Antibody replacements at the surface of NAD kinase

The starting design was an antibody Fv that the prediction could not place with confidence on its target, NAD kinase (nadK) from Syntrophomonas wolfei subsp. wolfei. All structures and binding changes described here were computed predictions, not measurements.

Target sequence: MKIILVNNRFKENTEKKAQEIAGQLSALNVEVIIDNGLDEPYAGTVDFIMVLGGDGTMLRAARRYGQRAIPVLGVNMGTVGFLSNIEINELAEYLPLILREEYSLEARMMLEVAVFQQQSLLTRVFCLNELLLRSNSPRMLSFALEISGQKLEPYRGDGLIVSTTTGSTAYSLSAGGPIADPQLDAFIVTPVASHIINKRPLVVSPEREISLHLLEEREAIIGIDGQIKMDFGAENRVLIKRAPHPLLMVNLKAKPFFTSIDRSLQRQ

Starting design: VH: QVQLVESGGGVVQPGRSLRLSCTASGFTFSSYGVHWVRQAPGKGLEWVAAISYDGSNKYYAESVKGRFTISRDNSKNILFLQMDSLRLEDTAVYYCAKDTYWFGESPYGMDVWGQGTLVTFSS VL: DIQMTQSPSSVSASVGDRVTITCRASQGISSWLAWYQQKPGKAPKLLIYAASSLQSGVPSRFSGSGSGSDFTLTISSLQPEDFATYYCQQANSFPLTFGGGTKVEHK

A model of the two together, with the target as the first chain:
Amino acid sequence: MKIILVNNRFKENTEKKAQEIAGQLSALNVEVIIDNGLDEPYAGTVDFIMVLGGDGTMLRAARRYGQRAIPVLGVNMGTVGFLSNIEINELAEYLPLILREEYSLEARMMLEVAVFQQQSLLTRVFCLNELLLRSNSPRMLSFALEISGQKLEPYRGDGLIVSTTTGSTAYSLSAGGPIADPQLDAFIVTPVASHIINKRPLVVSPEREISLHLLEEREAIIGIDGQIKMDFGAENRVLIKRAPHPLLMVNLKAKPFFTSIDRSLQRQ
Amino acid sequence: QVQLVESGGGVVQPGRSLRLSCTASGFTFSSYGVHWVRQAPGKGLEWVAAISYDGSNKYYAESVKGRFTISRDNSKNILFLQMDSLRLEDTAVYYCAKDTYWFGESPYGMDVWGQGTLVTFSS
Amino acid sequence: DIQMTQSPSSVSASVGDRVTITCRASQGISSWLAWYQQKPGKAPKLLIYAASSLQSGVPSRFSGSGSGSDFTLTISSLQPEDFATYYCQQANSFPLTFGGGTKVEHK
């Protein structure tokens, strides 16, 4: 059995804990690959991914490994987030179930994001939470949103968020989007400081293609999961689709989504 | 330099056929929807036909539907208008025009125009 | 088909004047309207798209406003090169349609 341990190199306690867990697993004849974010993603065959840390570390793991259909377990090492399943102090209790593959999987939709310069593909990335288009200057953006080739009334404002249902509790929520059940497949399209009356958040079928481009020359950026930034100008467009594979999240411990929302909101 | 150049206009007899061509240069032709627009002498502009960037969608004014066929060859950067069953009412200067940006079903505006090619009739 | 009614059909004006041209759609077209300038013997030139977005290279004395069914092109201070015919065009749905034109002439 081969496992990837994903941690954050900038948090000392996660690095030390990853080494401790790797030692314990090696003593059980489990091959362990540590991904602390410094090297390229491991390309070989693996059976399981264990993410040590908060939601941010899970987002990186999802971008790196989410299209490979490998079970991913979130192990919380601090403040409870939306993407962890068990606490670090519970790992020893659940480790036998992990090794026997006695757990369930929950599929979480991901976005496939393709950024073009004119007709040329610049980059393709996958994300778990959202794509953000926003102004990179004091000026508002004027931009077009197309959904499966259907042109909507032009947007004017600070930007736009296209999120998954999993991402509905991230930036989309702060911009006025709805909280969505993460078991649903959908796009949530949320305007950011829109100047246009009647621009409301849209919930859109995962079968649609979403396109964005600027209507005027402006400095803008594309943000991915709040962790990757790319320059975006009048010569660019972005296409957004449902990714070919969902993230397969391991479910060892029951974690009711709706009661978690109440607790998380109260902590604000 | 971004440029569109029409050709193929001339004098024809009513009921005959004519094929107009429009050669594009200085931009990525296959990225844009393209249009034919006509103007009768002393009259206003009339939209005739449009074709999407990849040729998958074609649209026609009611006055030419069934008689005119728009097409494109993206490998040669050429737009075509095949005009069959020509009528006296088709007398016009024919312009080809590039959309500003066409991803989807409808254009935003036509930012580059050719100089036009004249279609007239002998009697 | 969406009919575009343009008014006035002509305007006599002097250099320096403010000129206003209106365009009305027979049904709602959101903001999907373009304005063109055409001089005799020349192809049309795009001025404004999406009702109010100024095309690159067009002087700032040109502006567009409106949404829904009523739209306005304004020339804030007419210049000698602005004597021309102006057309609106809806880009909301096929078939695309132009207004009848407004000729701006030297007084």

Residues are numbered sequentially along each chain, not by an antibody scheme. H: and L: mark the binder's heavy and light chains, and residues without a prefix belong to the target. Each candidate was built on the running best and compared with it.

The first candidate, H:E105N, exchanged an acid in CDR-H3 for a shorter, neutral amide. With the starting pose uncertain, the glutamate had no assignable partners. The replacement was expected to enhance affinity greatly and became the running best. A defined pose emerged, although H:N105 itself held no steady contact. The benefit may have come from removing a negative charge from a loop that settled near the acidic E146.

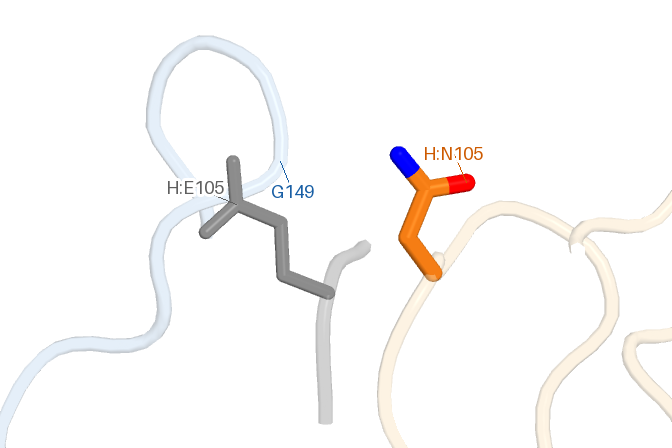
H:E105N is shown near G149, with the old side chain gray, the new one orange and target residues blue. The close-ups each come from a single predicted structure, whose polar contacts are dashed; a bond that most other predictions lack is treated as absent in the text.

Next, H:G104S added a hydroxyl side chain at the neighboring glycine, which had no lasting target contact. The ranking hardly moved, and the replacement was not kept. The serine hydrogen-bonded to E146 on a target strand, but L:S52 lost its bond to R156, so gain and loss may have canceled.

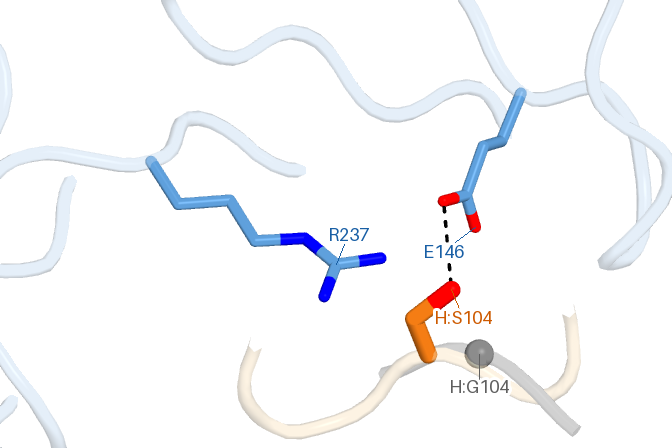
H:G104S is shown with E146 and R237.

The third candidate was H:Y101L + H:F103Y + H:N105E, all in CDR-H3. H:Y101 had packed against H213 and hydrogen-bonded to it, H:F103 had rested on F116 and R237, and H:N105 had no regular partner. This combination ranked far lower, and its placement became uncertain. Losing the tyrosine ring and restoring the acid were both plausible causes, but neither could be separated from the added hydroxyl.

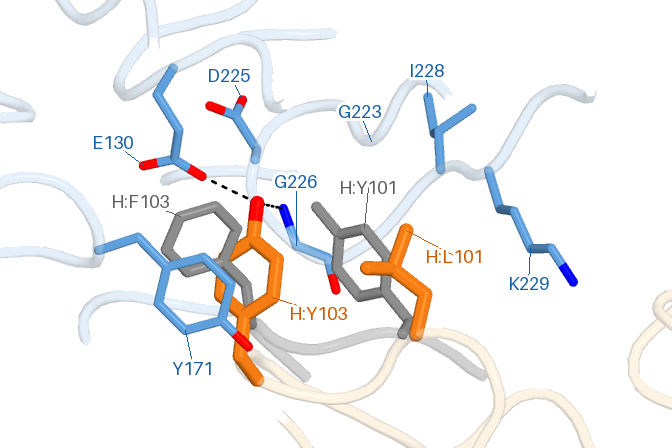
H:F103Y and H:Y101L are shown with target residues including E130, Y171 and D225, the old binder overlaid on the new pose.

H:Y101L + H:N105S again replaced the tyrosine that met H213, this time with serine taking over from the unengaged asparagine. It was predicted to bind far worse. No reliable pose remained even though no acid had been added, which cast suspicion on leucine, a side chain with neither ring nor hydroxyl, without clearing the serine.

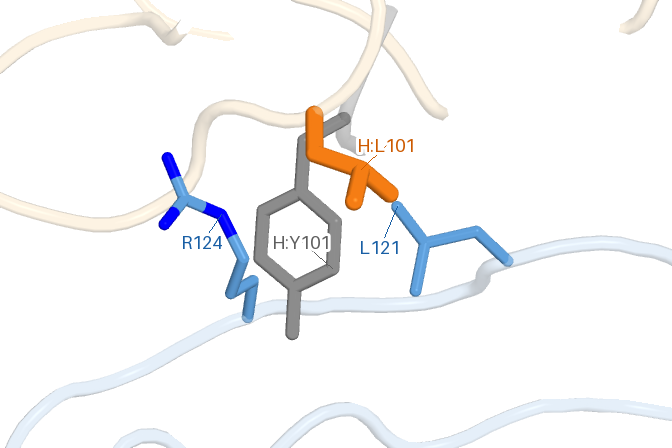
H:Y101L is shown with L121 and R124, the old binder overlaid on the new pose.

In H:S31D + H:Y101L + H:N105E, two of those CDR-H3 replacements were joined by an aspartate in CDR-H1, where the serine had leaned on Q119. The set was expected to reduce affinity sharply. The binder again lacked a settled position, so contacts could not distinguish the cost of extra negative charge from that of the leucine.

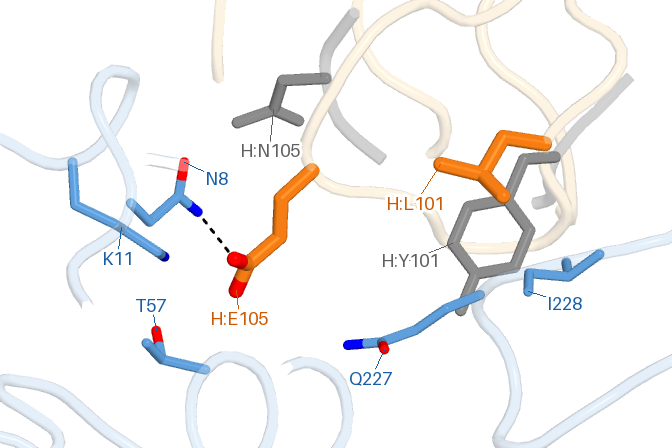
H:Y101L and H:N105E are shown with N8, K11, T57, Q227 and I228, the old binder overlaid on the new pose.

The sixth candidate, H:N105R + L:F94Y, put a positive charge in CDR-H3 and a hydroxyl in CDR-L3. Neither old residue had consistently touched the target. The pair ranked lower, leaving H:E105N alone as the running best. The pose was too uncertain to explain why.

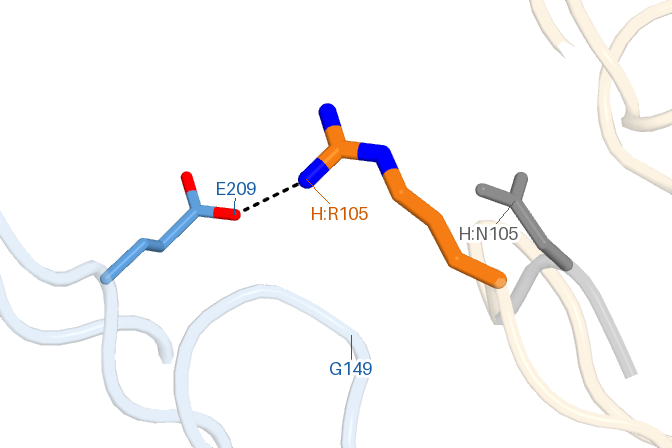
H:N105R is shown with G149 and E209.

H:G104S + H:N105R then combined the earlier serine with that arginine, again at positions without steady contacts. This candidate was predicted to bind better and became the running best. H:S104 hydrogen-bonded to E146, while H:R105 only grazed E146 and G149. New hydrogen bonds joined the H:W102 backbone to R237, H:S106 to the G149 backbone and L:S53 to the L215 backbone, although H:F103 left R237 and L:S52 left R156. Since serine alone had changed little, arginine appeared useful in its company, perhaps because a positive charge suited E146 once serine had positioned the loop.

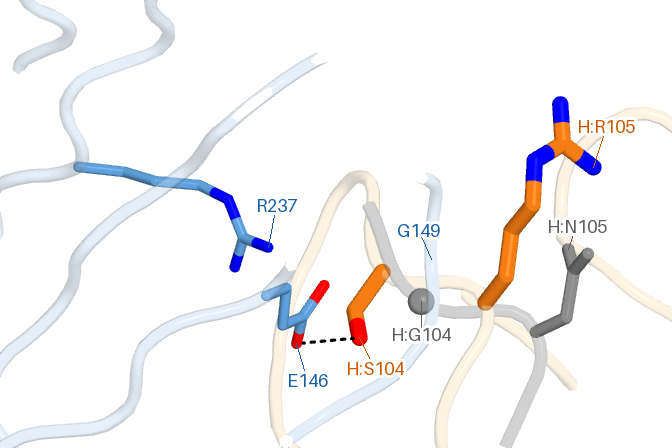
H:G104S and H:N105R are shown with E146, G149 and R237.

On this background came H:T100H + H:Y101I + H:W102Y + L:S52R. H:T100 had no stable partner, H:Y101 lay against H213 and L215, and L:S52 in CDR-L2 brushed E216. H:W102 had packed against Q118, Q119, E235 and R237, with hydrogen bonds to Q118 and R237. The replacements were expected to hurt badly. No dependable pose was found, and either shrinking the aromatic residues or adding a bulky cation to CDR-L2 could have been responsible.

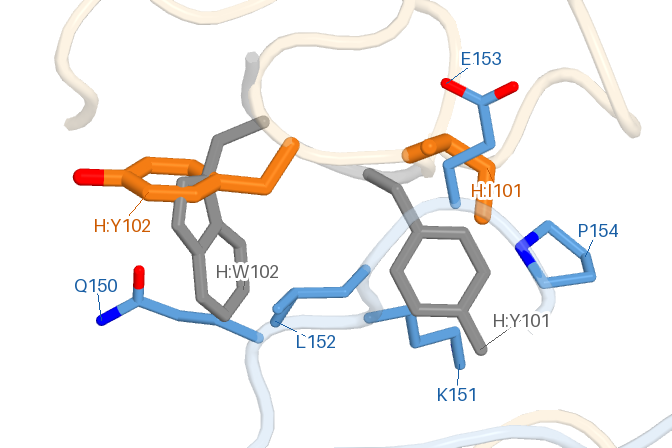
H:W102Y and H:Y101I are shown with Q150 through P154, the old binder overlaid on the new pose.

The ninth candidate, H:Y101I + H:S104G, changed the tyrosine lying on H213 and L215 and the serine bonded to E146. It ranked far lower and could not be placed reliably. As in the sixth candidate, glycine now preceded H:R105, consistent with arginine needing the serine, although isoleucine may also have contributed.

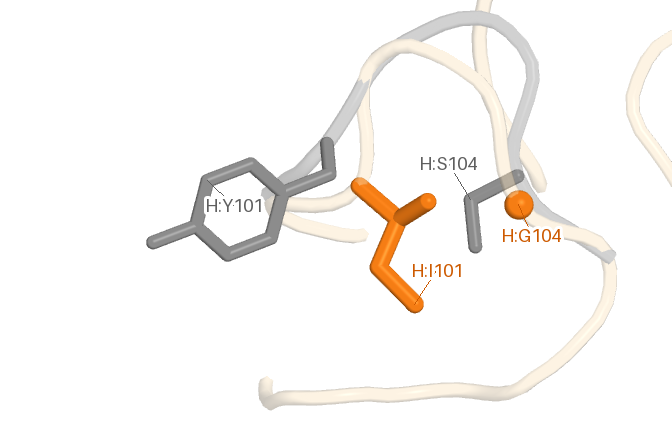
H:Y101I and H:S104G are shown with the old binder overlaid on the new pose and no target residue near enough to draw.

H:P107S + L:S53T altered a CDR-H3 proline whose backbone bonded to K151 and a CDR-L2 serine that bonded to the L215 backbone. Predicted binding was essentially unchanged, and the running best stood. H:S107 preserved the backbone bond, which evidently did not require proline, while L:T53 merely skimmed L215 and E216. H:S106 traded its bond to G149 for one to K151, and L:A50 came away from L215.

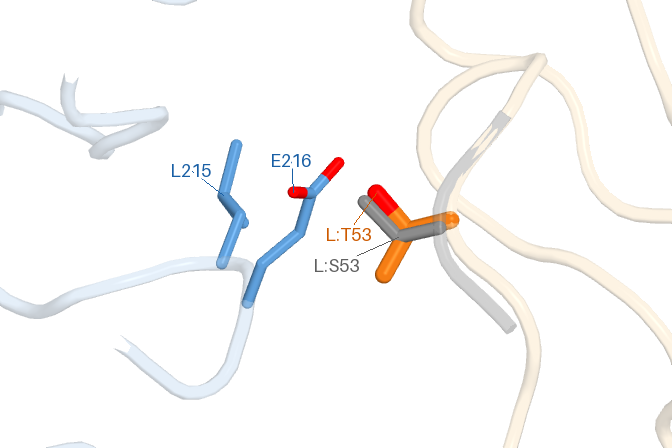
L:S53T is shown with L215 and E216.

The eleventh candidate was H:S31N + H:T100H + H:Y101I + H:W102Y + L:S53T. It revisited the eighth candidate's CDR-H3 positions, including the rings facing H213 and R237, along with H:S31, which lightly touched Q119, and L:S53, bonded to L215. It ranked about level with the running best and was not adopted. H:N31 bonded to Q119, H:I101 packed against H213 and R237, and L:T53 kept the L215 bond, while H:H100 found no partner. H:Y102 sat among F116, Q118, Q119 and R237 and bonded to the backbones of Q118, E235 and R237. Losses elsewhere, at L215 and E153, may have offset these gains. The CDR-H3 trio was thus tolerable here, pointing tentatively to L:S52R as the eighth candidate's problem.

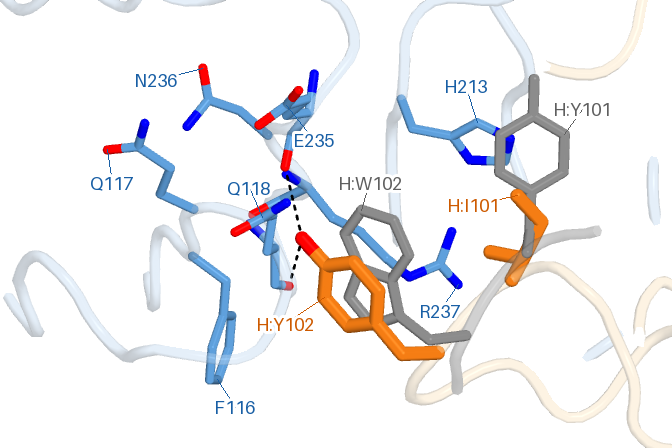
H:W102Y and H:Y101I are shown with target residues including F116, Q118, H213, E235 and R237.

H:S31N + L:S53T took just the replacements of the serines beside Q119 and L215. On their own, they were predicted to bind worse. H:N31 hardly reached Q119, and L:T53 retained the backbone bond. H:T28 and H:Y32 gained contacts with Q119 as H:W102 lost its own, H:S106 switched from G149 to K151, and H:Y108 left L215. The lost CDR-H3 packing may have outweighed the gains.

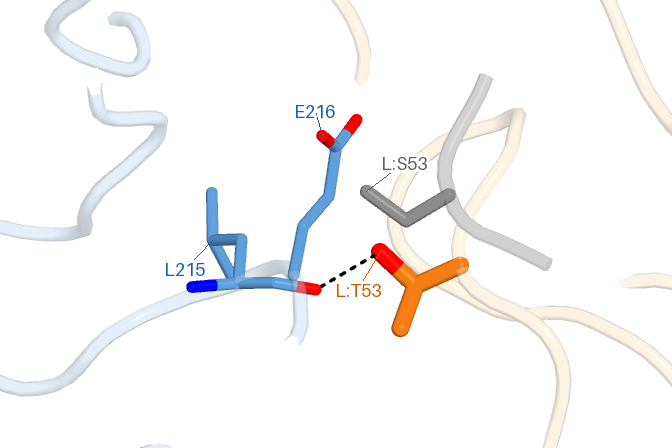
L:S53T is shown beside L215 and E216.

The thirteenth candidate was H:Y32F + H:V34M + H:T100H + L:S30R + L:F94Y. H:Y32 in CDR-H1 had hydrogen-bonded to Q119, L:S30 in CDR-L1 had rested against E153, and the others had no persistent contacts. The set was expected to help and became the running best. Of the new residues, only L:R30 steadily engaged the target, bonding to the K151 backbone despite lying near that lysine's positive charge. H:S106 also gained a bond to the K151 backbone, and the L:S31 backbone gained one to E153, while some contacts with F116, Q119 and L215 disappeared. A closer hold on the K151 loop was a plausible explanation, but no single replacement could be credited.

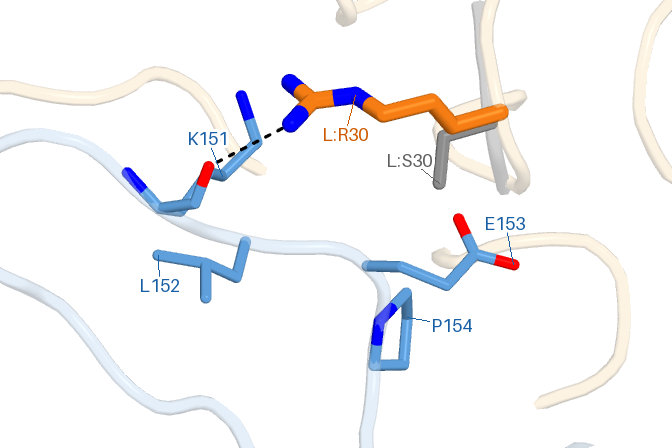
L:S30R is shown with K151, L152, E153 and P154.

L:N92Y placed a large ring in CDR-L3, where asparagine had made only glancing contact with K151. It was expected to reduce affinity severely and was dropped. The tyrosine engaged K151 no more closely. H:S106 gained a bond to the lysine's side chain but lost those to the G149 and K151 backbones, and L:R30 lost its bond too. The extra bulk probably disturbed this network, despite added packing by H:W102 and L:W32.

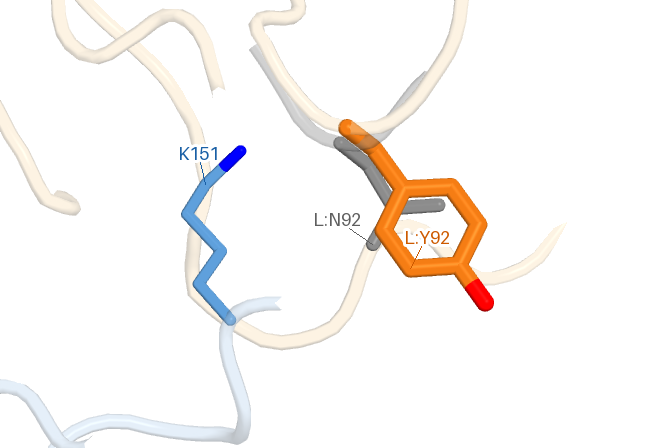
L:N92Y is shown with K151.

The best design overall was the thirteenth candidate, which differed from the start by H:Y32F + H:V34M + H:T100H + H:G104S + H:E105R + L:S30R + L:F94Y. It ranked far higher than the starting design, with moderate confidence in its predicted interface.

Final design: VH: QVQLVESGGGVVQPGRSLRLSCTASGFTFSSFGMHWVRQAPGKGLEWVAAISYDGSNKYYAESVKGRFTISRDNSKNILFLQMDSLRLEDTAVYYCAKDHYWFSRSPYGMDVWGQGTLVTFSS VL: DIQMTQSPSSVSASVGDRVTITCRASQGIRSWLAWYQQKPGKAPKLLIYAASSLQSGVPSRFSGSGSGSDFTLTISSLQPEDFATYYCQQANSYPLTFGGGTKVEHK

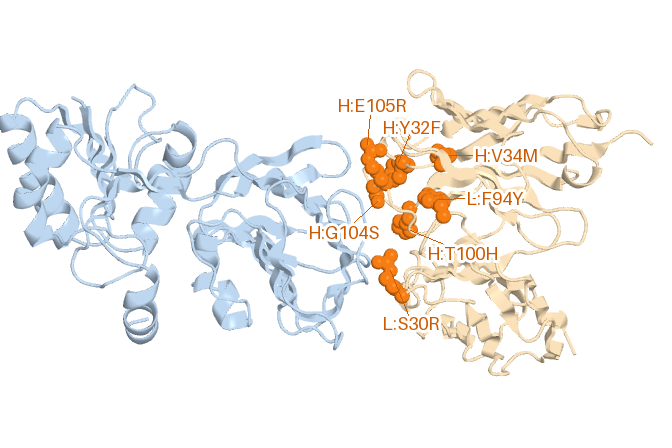
The whole final complex is shown with the target pale blue, the binder pale orange and side chains that differ from the start as orange spheres.

Against this target, the predictions favored an aromatic CDR-H3, with H:Y101 and H:Y108 covering H213 and L215, H:W102 lying against Q118 and E235 through R237, and H:F103 meeting Q119. Small hydroxyl side chains supplied hydrogen bonds, from H:S104 to E146 and from H:S106 to the G149 and K151 backbones. In the light chain, the long L:R30, polar L:S31 and aromatic L:W32 held the loop from K151 to P154, while L:Y49, L:S52 and L:S53 reached L215, R156 and E216, respectively.

The predictions also favored H:R105 when paired with H:S104, and most clearly disfavored the acidic H:E105 and the bulky L:Y92. Aliphatic replacements of H:Y101 and arginine in place of L:S52 looked risky, although they were tested only in combinations and isoleucine was tolerated in one.